Student: I am looking at the surface a minibinder covers on a bacterial four-helix bundle protein.

The target sequence is: MTTFTKFEEIEAWKSAEKIVVKIYAILKLSSASKDWAFRDQIQRAAVSIMCNIAEGFESRSDRTFYDMLRRSKGSCGEVRTLLYISQQVGYINPKDYNEIRTLCITCSSQLSNLMAHLERTREEISSRRKWGSAKN

The starting binder is: SRRRSRRRLRRLKRKMERAYRKIRRTNSFEKVVKYLKKFLKAFKEFQEIARETGGDKEELKRFKKLFGRLVKILQGLMDDLDDD

This is the structural model for those sequences.
């Protein structure tokens, strides 16, 4: 993984942004626009993916970042569930459903990869400290 | 009228509460989806009437929270099915 200077460079964040944009656009034009509670639920879940990544990154703590990334994965699952409900009640067509669902799966995979990287890096740093050498 | 709207709101609340209880009593994916659709249909109408009359803000918050819990229930069932 490359070193990031800002959270907008993180692939999972970019994927989450696409999810948010597509959900807001679709629900603006959908019969769901009149179901404000449903719309609020799915839009907030989608925004949580982005915000948890950014908040975790800005904490400058790998442990906090890891925990916030796990929360983002949970929000991906919530969006997928709400997308399924959207299809069941006729708020979204199958093409849009499949497109956004695929983005959610991609985002969740990118989050898992970043979490695995943080865990591996933490172990490497701990091992080097035990042998008397410090390395970031 | 306001009285007719209040009677309608009470009926919708009962429908949502019943659907919620039925979902809580089952592990059947099909039944959860069935009653969740009933919950949402009633909740959509409840929202429309409450916004038009300006009333029942606390009940709106309560049913919004219940909807969130139902989504978590369905999410758990979907995670189990998607492993197949």
């Amino acid at each position: 993984m490359t070193t990031f200077t800002k959270f907008e460079e993180i692939e999972a964040w970019k994927s989450a942004e696409k999810i948010v944009v597509k959900i807001y656009a679709i629900l603006k034009l959908s019969s769901a626009s009149k179901d404000w509670a449903f719309r609020d639920q799915i839009q907030r879940a989608a925004v949580s993916i982005m915000c948890n990544i950014a908040e975790g990154f800005e904490s400058r703590s790998d442990r906090t970042f890891y925990d916030m990334l796990r929360r983002s994965k949970g929000s991906c699952g919530e969006v997928r569930t709400l997308l399924y409900i959207s299809q069941q009640v006729g708020y979204i067509n199958p093409k849009d459903y499949n497109e956004i669902r695929t983005l959610c799966i991609t985002c969740s995979s990118q989050l898992s990869n970043l979490m695995a990287h943080l865990e591996r890096t933490r172990e490497e740093i701990s091992s080097r400290r035990k042998w008397g050498s410090a390395k970031n | 009228s306001r009285r007719r709207s209040r009677r309608r709101l009470r009926r919708l609340k009962r429908k949502m509460e019943r659907a919620y209880r039925k979902i809580r009593r089952t592990n059947s994916f099909e039944k959860v989806v069935k009653y969740l659709k009933k919950f949402l249909k009633a909740f959509k109408e409840f929202q429309e009437i409450a916004r038009e009359t300006g009333g029942d803000k606390e009940e709106l918050k309560r049913f919004k929270k219940l909807f969130g819990r139902l989504v978590k229930i369905l999410q758990g069932l979907m995670d189990d099915l998607d492993d197949d």

What is that surface like?

Tutor: It spans two helical stretches and nearby loops of the target. Nonpolar side chains such as W36, F38, L82, I85 and V89 lie among charged ones such as D35, D40 and R80. The binder lays its second and third helices across them. Every structure and outcome we discuss comes from computation, with no affinity measured.

Student: The first round is R51H. The binder's R51 only grazes the target's W36. What happens?

Tutor: The mutation is predicted to improve binding, and this design becomes the current lead. H51 rests against W36, perhaps because a compact ring settles on tryptophan more readily than a long, flexible arginine does.

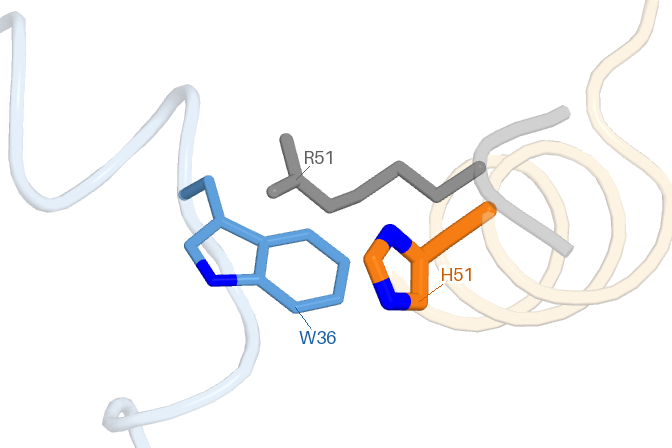
R51H beside the target's W36, with the old side chain gray, the new one orange and target residues blue. Throughout, dashed lines are the polar contacts of just the one model drawn; some don't hold up in repeat predictions, and the text doesn't count them.

Student: What about L40V on that lead? The leucine makes only glancing contact with the target's F38, I85 and V89.

Tutor: It ranks higher and is carried forward. V40 nestles against the target's V89 and Y91, and the binder's K37 now reaches V89 too. The shorter nonpolar side chain seems to let the helix sit more snugly.

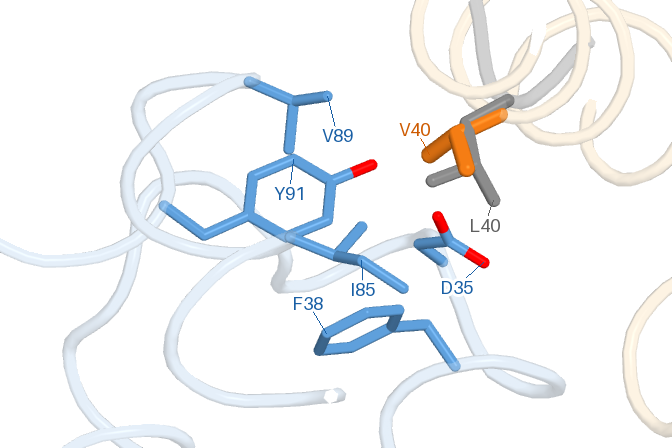
L40V with the target's D35, F38, I85, V89 and Y91.

Student: And V40D, replacing that valine against the target's V89 and Y91?

Tutor: Expect a much weaker binder, so valine stays. D40 hydrogen bonds to Y91, but gives up the V89 contact and brings a negative charge near the target's D35. Repulsion and lost nonpolar contact probably outweigh the new bond.

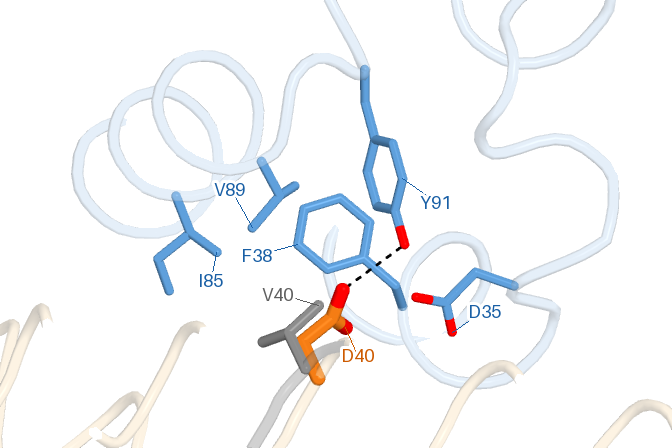
V40D with the target's D35, F38, I85, V89 and Y91.

Student: Next is K44L. The lysine lies along the target's D35 and Y91.

Tutor: This ranks far below the current lead. L44 keeps only Y91, and other contacts go too: the binder's K37 with V89, V40 with Y91, and Q47's hydrogen bond to D35. A positive side chain beside acidic D35 may help seat this whole stretch.

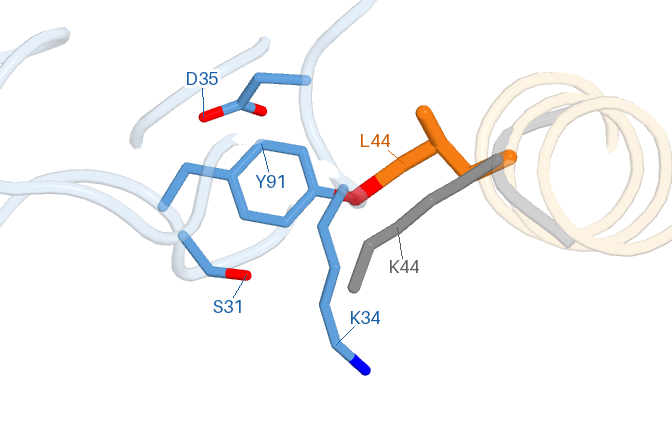
K44L with the target's S31, K34, D35 and Y91.

Student: How do Q75F and M78D fare together? Q75 hydrogen bonds to the backbone of the target's G74 and touches G77, E78 and T81. M78 leans on T81 and Y84.

Tutor: The pair is predicted to impair binding severely and is dropped. The variant cannot be placed reliably on the target, so there are no new contacts to read. Phenylalanine cannot make that hydrogen bond, and aspartate puts charge where methionine sat, but either or both could be responsible.

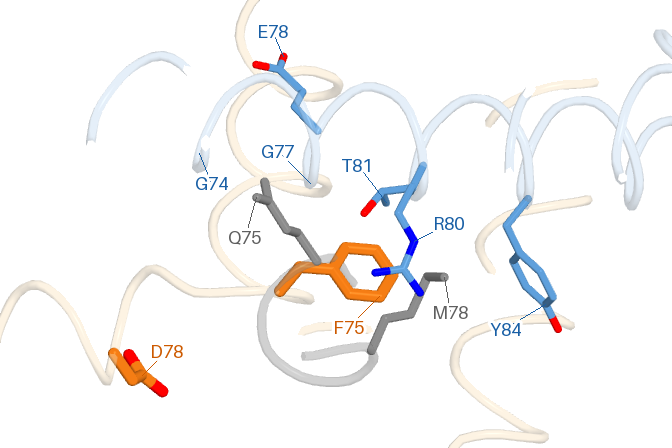
Q75F and M78D laid onto the earlier design's pose, with the target's G74, G77, E78, R80, T81 and Y84.

Student: What does V40E do, again starting from valine against the target's V89 and Y91?

Tutor: It ranks lower, though by less than aspartate did. E40 also bonds to Y91 and sits near the target's D35, while the binder's K37 loses V89. Both acids likely suffer the same repulsion, which the longer glutamate may partly escape.

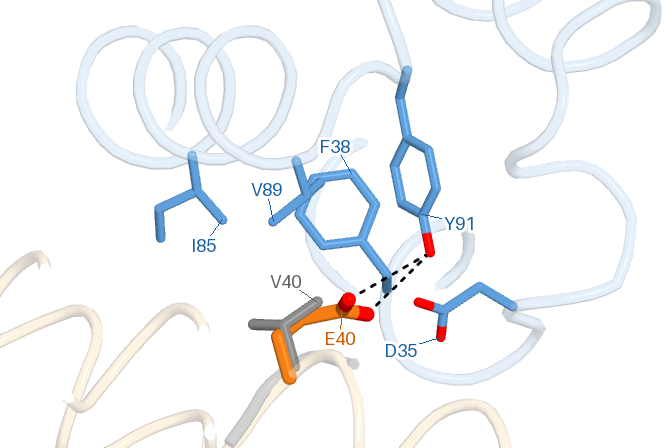
V40E with the target's D35, F38, I85, V89 and Y91.

Student: Now L36I with K41L. The binder's L36 touches the target's I85, and K41 has no lasting contact.

Tutor: This is expected to be a stronger binder, and both mutations enter the current lead. I36 keeps I85, and L41 meets the target's V89. The binder's F67 also gains I85, and K44 hydrogen bonds to the backbone of the target's S31. Extra nonpolar coverage is a plausible reason, though neither mutation can take the credit alone.

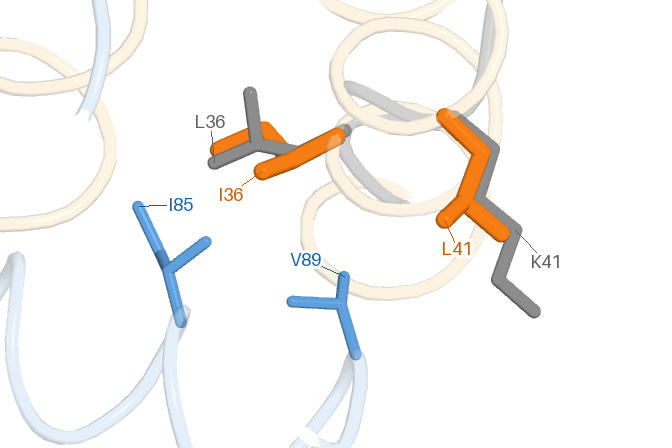
L36I and K41L with the target's I85 and V89.

Student: And F67I? That ring sits among the target's F38, Q41, L82 and I85.

Tutor: It ranks far lower, and no dependable bound arrangement emerges. Presumably the smaller, branched isoleucine cannot span the space a flat ring fills. F67 stays.

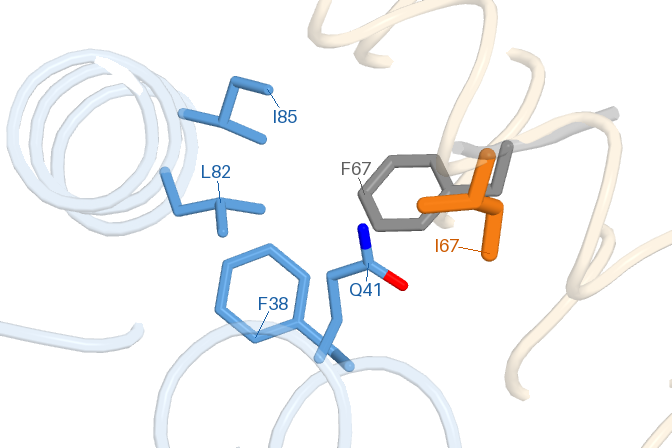
F67I laid onto the earlier design's pose, with the target's F38, Q41, L82 and I85.

Student: What about I36L with F67L? I36 touches the target's I85, and F67 has the same partners as before.

Tutor: Together they are predicted to impair binding, so neither is kept. L36 still meets I85, but L67 holds only F38. The binder's V40 picks up F38, while its E48 loses the target's K34. This fits a need for the ring at 67, although the reversal at 36 may contribute.

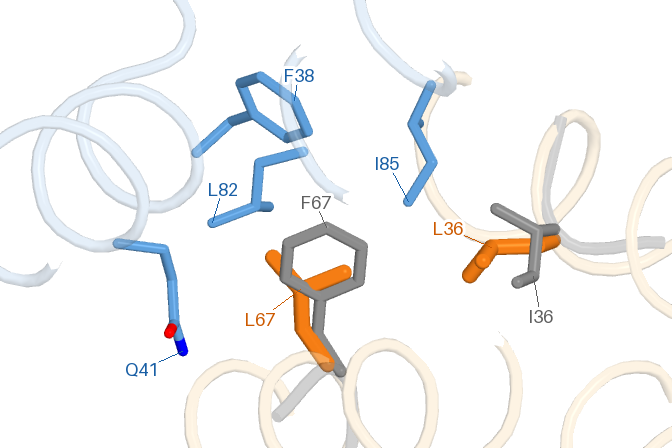
F67L and I36L with the target's F38, Q41, L82 and I85.

Student: Take K44E with Q47I. K44 bonds to the target's S31 backbone and touches D35 and Y91. Q47 bonds to D35 and the backbone of W36 and A37, also resting against those two.

Tutor: The prediction is a far weaker binder, and the lead stands. E44 touches and hydrogen bonds to Y91, while I47 merely contacts W36. All the earlier hydrogen bonds from these side chains vanish, a likely cost that we cannot divide between the mutations.

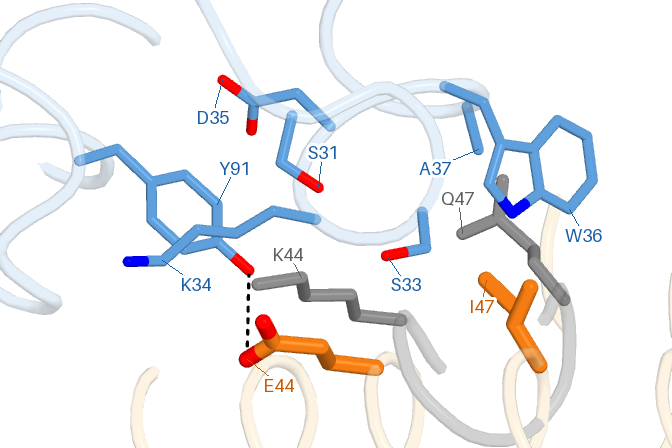
Q47I and K44E with the target's S31, K34, D35, W36, A37 and Y91.

Student: How does V71F do? The valine sits against the target's T81 and L82.

Tutor: It ranks lower and is set aside. F71 keeps both and adds the target's F38 and I85, while the binder's V40 gains F38 and its K64 gains W36. However, F67 loses L82 and I85. The new ring appears to crowd its neighbour, so added contacts need not mean a better fit.

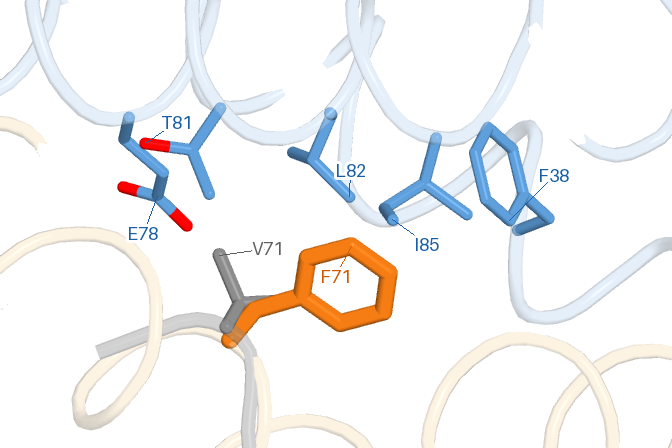
V71F with the target's F38, E78, T81, L82 and I85.

Student: And F43Y, where the phenylalanine touches the target's A37?

Tutor: The ranking is essentially unchanged, so F43 remains. Y43 touches A37 too, and its hydroxyl apparently neither finds a partner nor gets in the way.

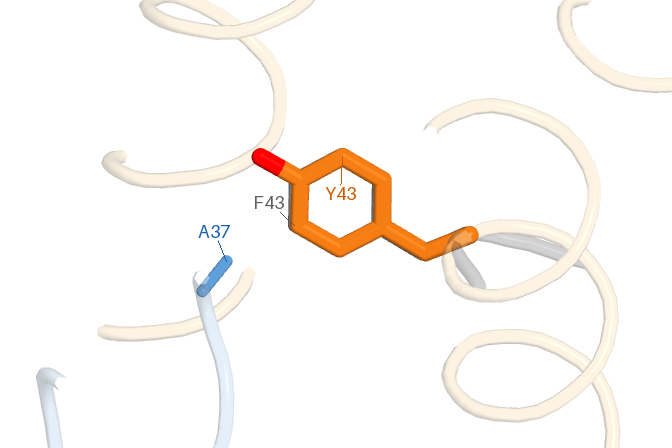
F43Y with the target's A37.

Student: This round combines K44T and V71Q. K44 has its contacts with the target's S31, D35 and Y91, and V71 with T81 and L82.

Tutor: The combination ranks far lower and is discarded. T44 hydrogen bonds to D35 and Y91 but misses S31. Q71 keeps T81 and L82 and adds E78, while the binder's L41 loses V89. Losing the lysine could hurt, as could placing an amide against L82, and this round cannot separate them.

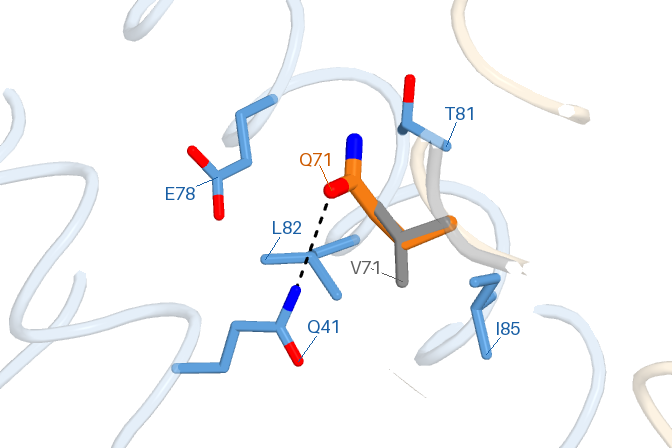
V71Q with the target's Q41, E78, T81, L82 and I85.

Student: What of G68E? The glycine hardly reaches the target's Q41.

Tutor: Predicted binding stays about level, and the lead keeps glycine. E68 also just brushes Q41, suggesting that this position contributes little.

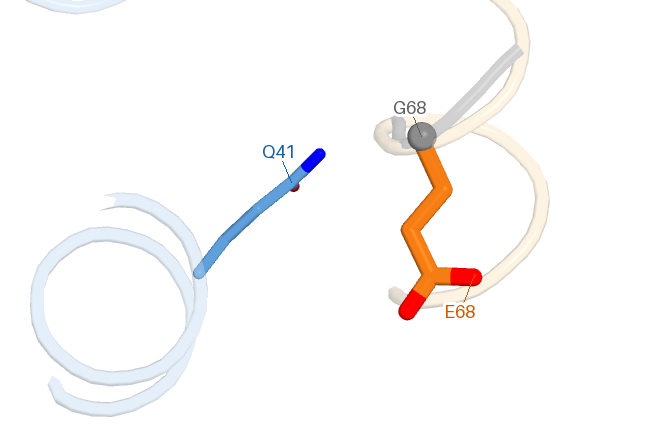
G68E with the target's Q41.

Student: And D82S? The aspartate forms a salt bridge with the target's R80.

Tutor: It ranks about the same, so D82 stays. S82 has only a faint contact with R80. The bridge, near the binder's end, may be worth little because water competes for exposed charges.

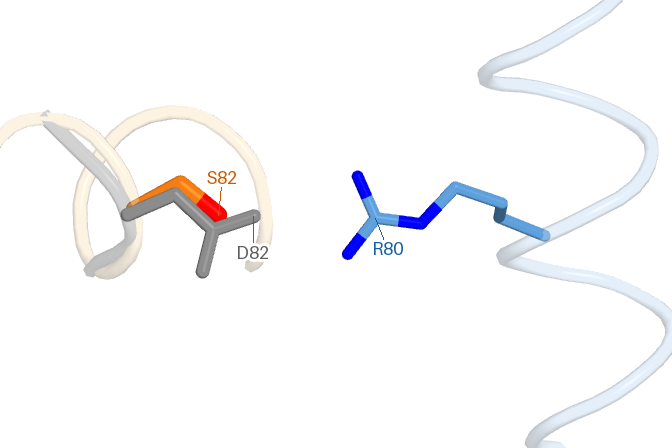
D82S with the target's R80.

Student: What happens with V33A? The valine contacts the target's Y84 and Q88.

Tutor: No real change in binding is expected, and it is not adopted. A33 keeps Y84 but loses Q88, while the binder's L74 gains Y84, which may compensate.

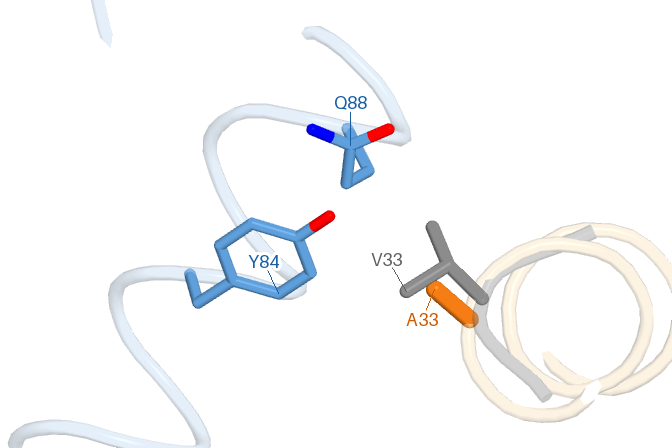
V33A with the target's Y84 and Q88.

Student: Then K64L with D82E. K64 forms a salt bridge with the target's D40, though it also lies near positive R44. D82 pairs with the target's R80.

Tutor: This is expected to be a weaker binder than the current lead. L64 touches the target's A37, and E82 finds no stable partner, so both bridges go. The binder's L60 gains W36, and its E48 loses K34. Since serine at 82 was tolerated, losing K64 is the likelier cause, though it is not tested alone.

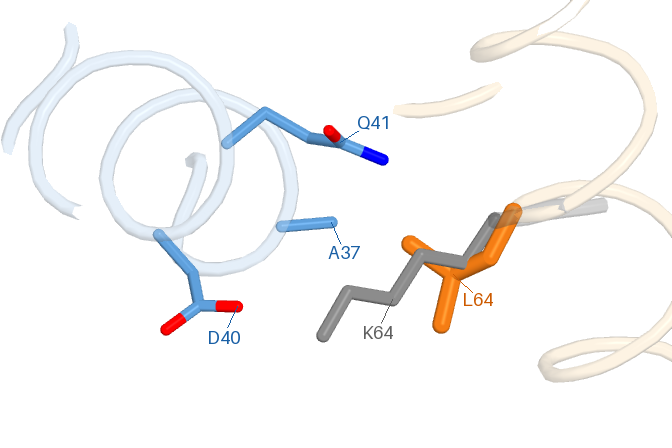
K64L with the target's A37, D40 and Q41.

Student: Which design is best overall?

Tutor: The one from round seven, carrying L36I, L40V, K41L and R51H. It ranks far above the start, and its interface is predicted with confidence.

Its sequence is: SRRRSRRRLRRLKRKMERAYRKIRRTNSFEKVVKYIKKFVLAFKEFQEIAHETGGDKEELKRFKKLFGRLVKILQGLMDDLDDD

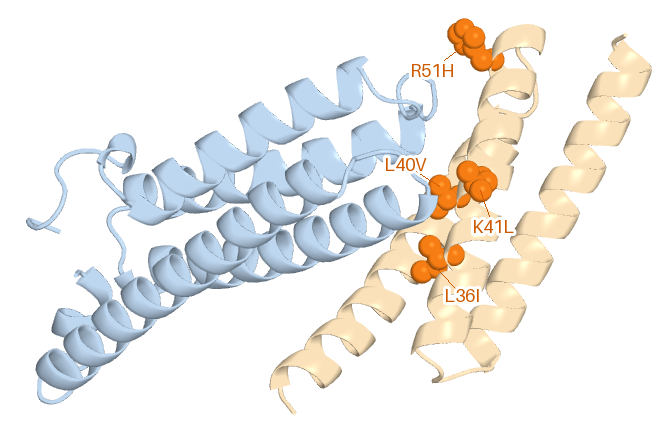
The whole final complex, with the target pale blue, the binder pale orange and side chains that differ from the start as orange spheres.

Student: So what does this target want from a binder?

Tutor: The predictions favor a closely fitted nonpolar centre. That means phenylalanine at binder position 67 against the target's F38, L82 and I85, a modest side chain like valine beside it at 71, and valine at 40 against V89 and Y91. Isoleucine at 36 and leucine at 41 are favored as a pair.

Around that centre, they favor histidine at 51 against the target's W36 and lysine at 44 beside D35. Paired mutations suggest, less firmly, keeping Q47 and Q75 for their hydrogen bonds, M78 against the target's Y84, and K64 for its salt bridge. Binder positions 33, 43, 68 and 82 tolerate the single substitutions tried.

The things to avoid are an acid at 40 near the target's D35, replacing K44, shrinking F67, and crowding it with a ring at 71.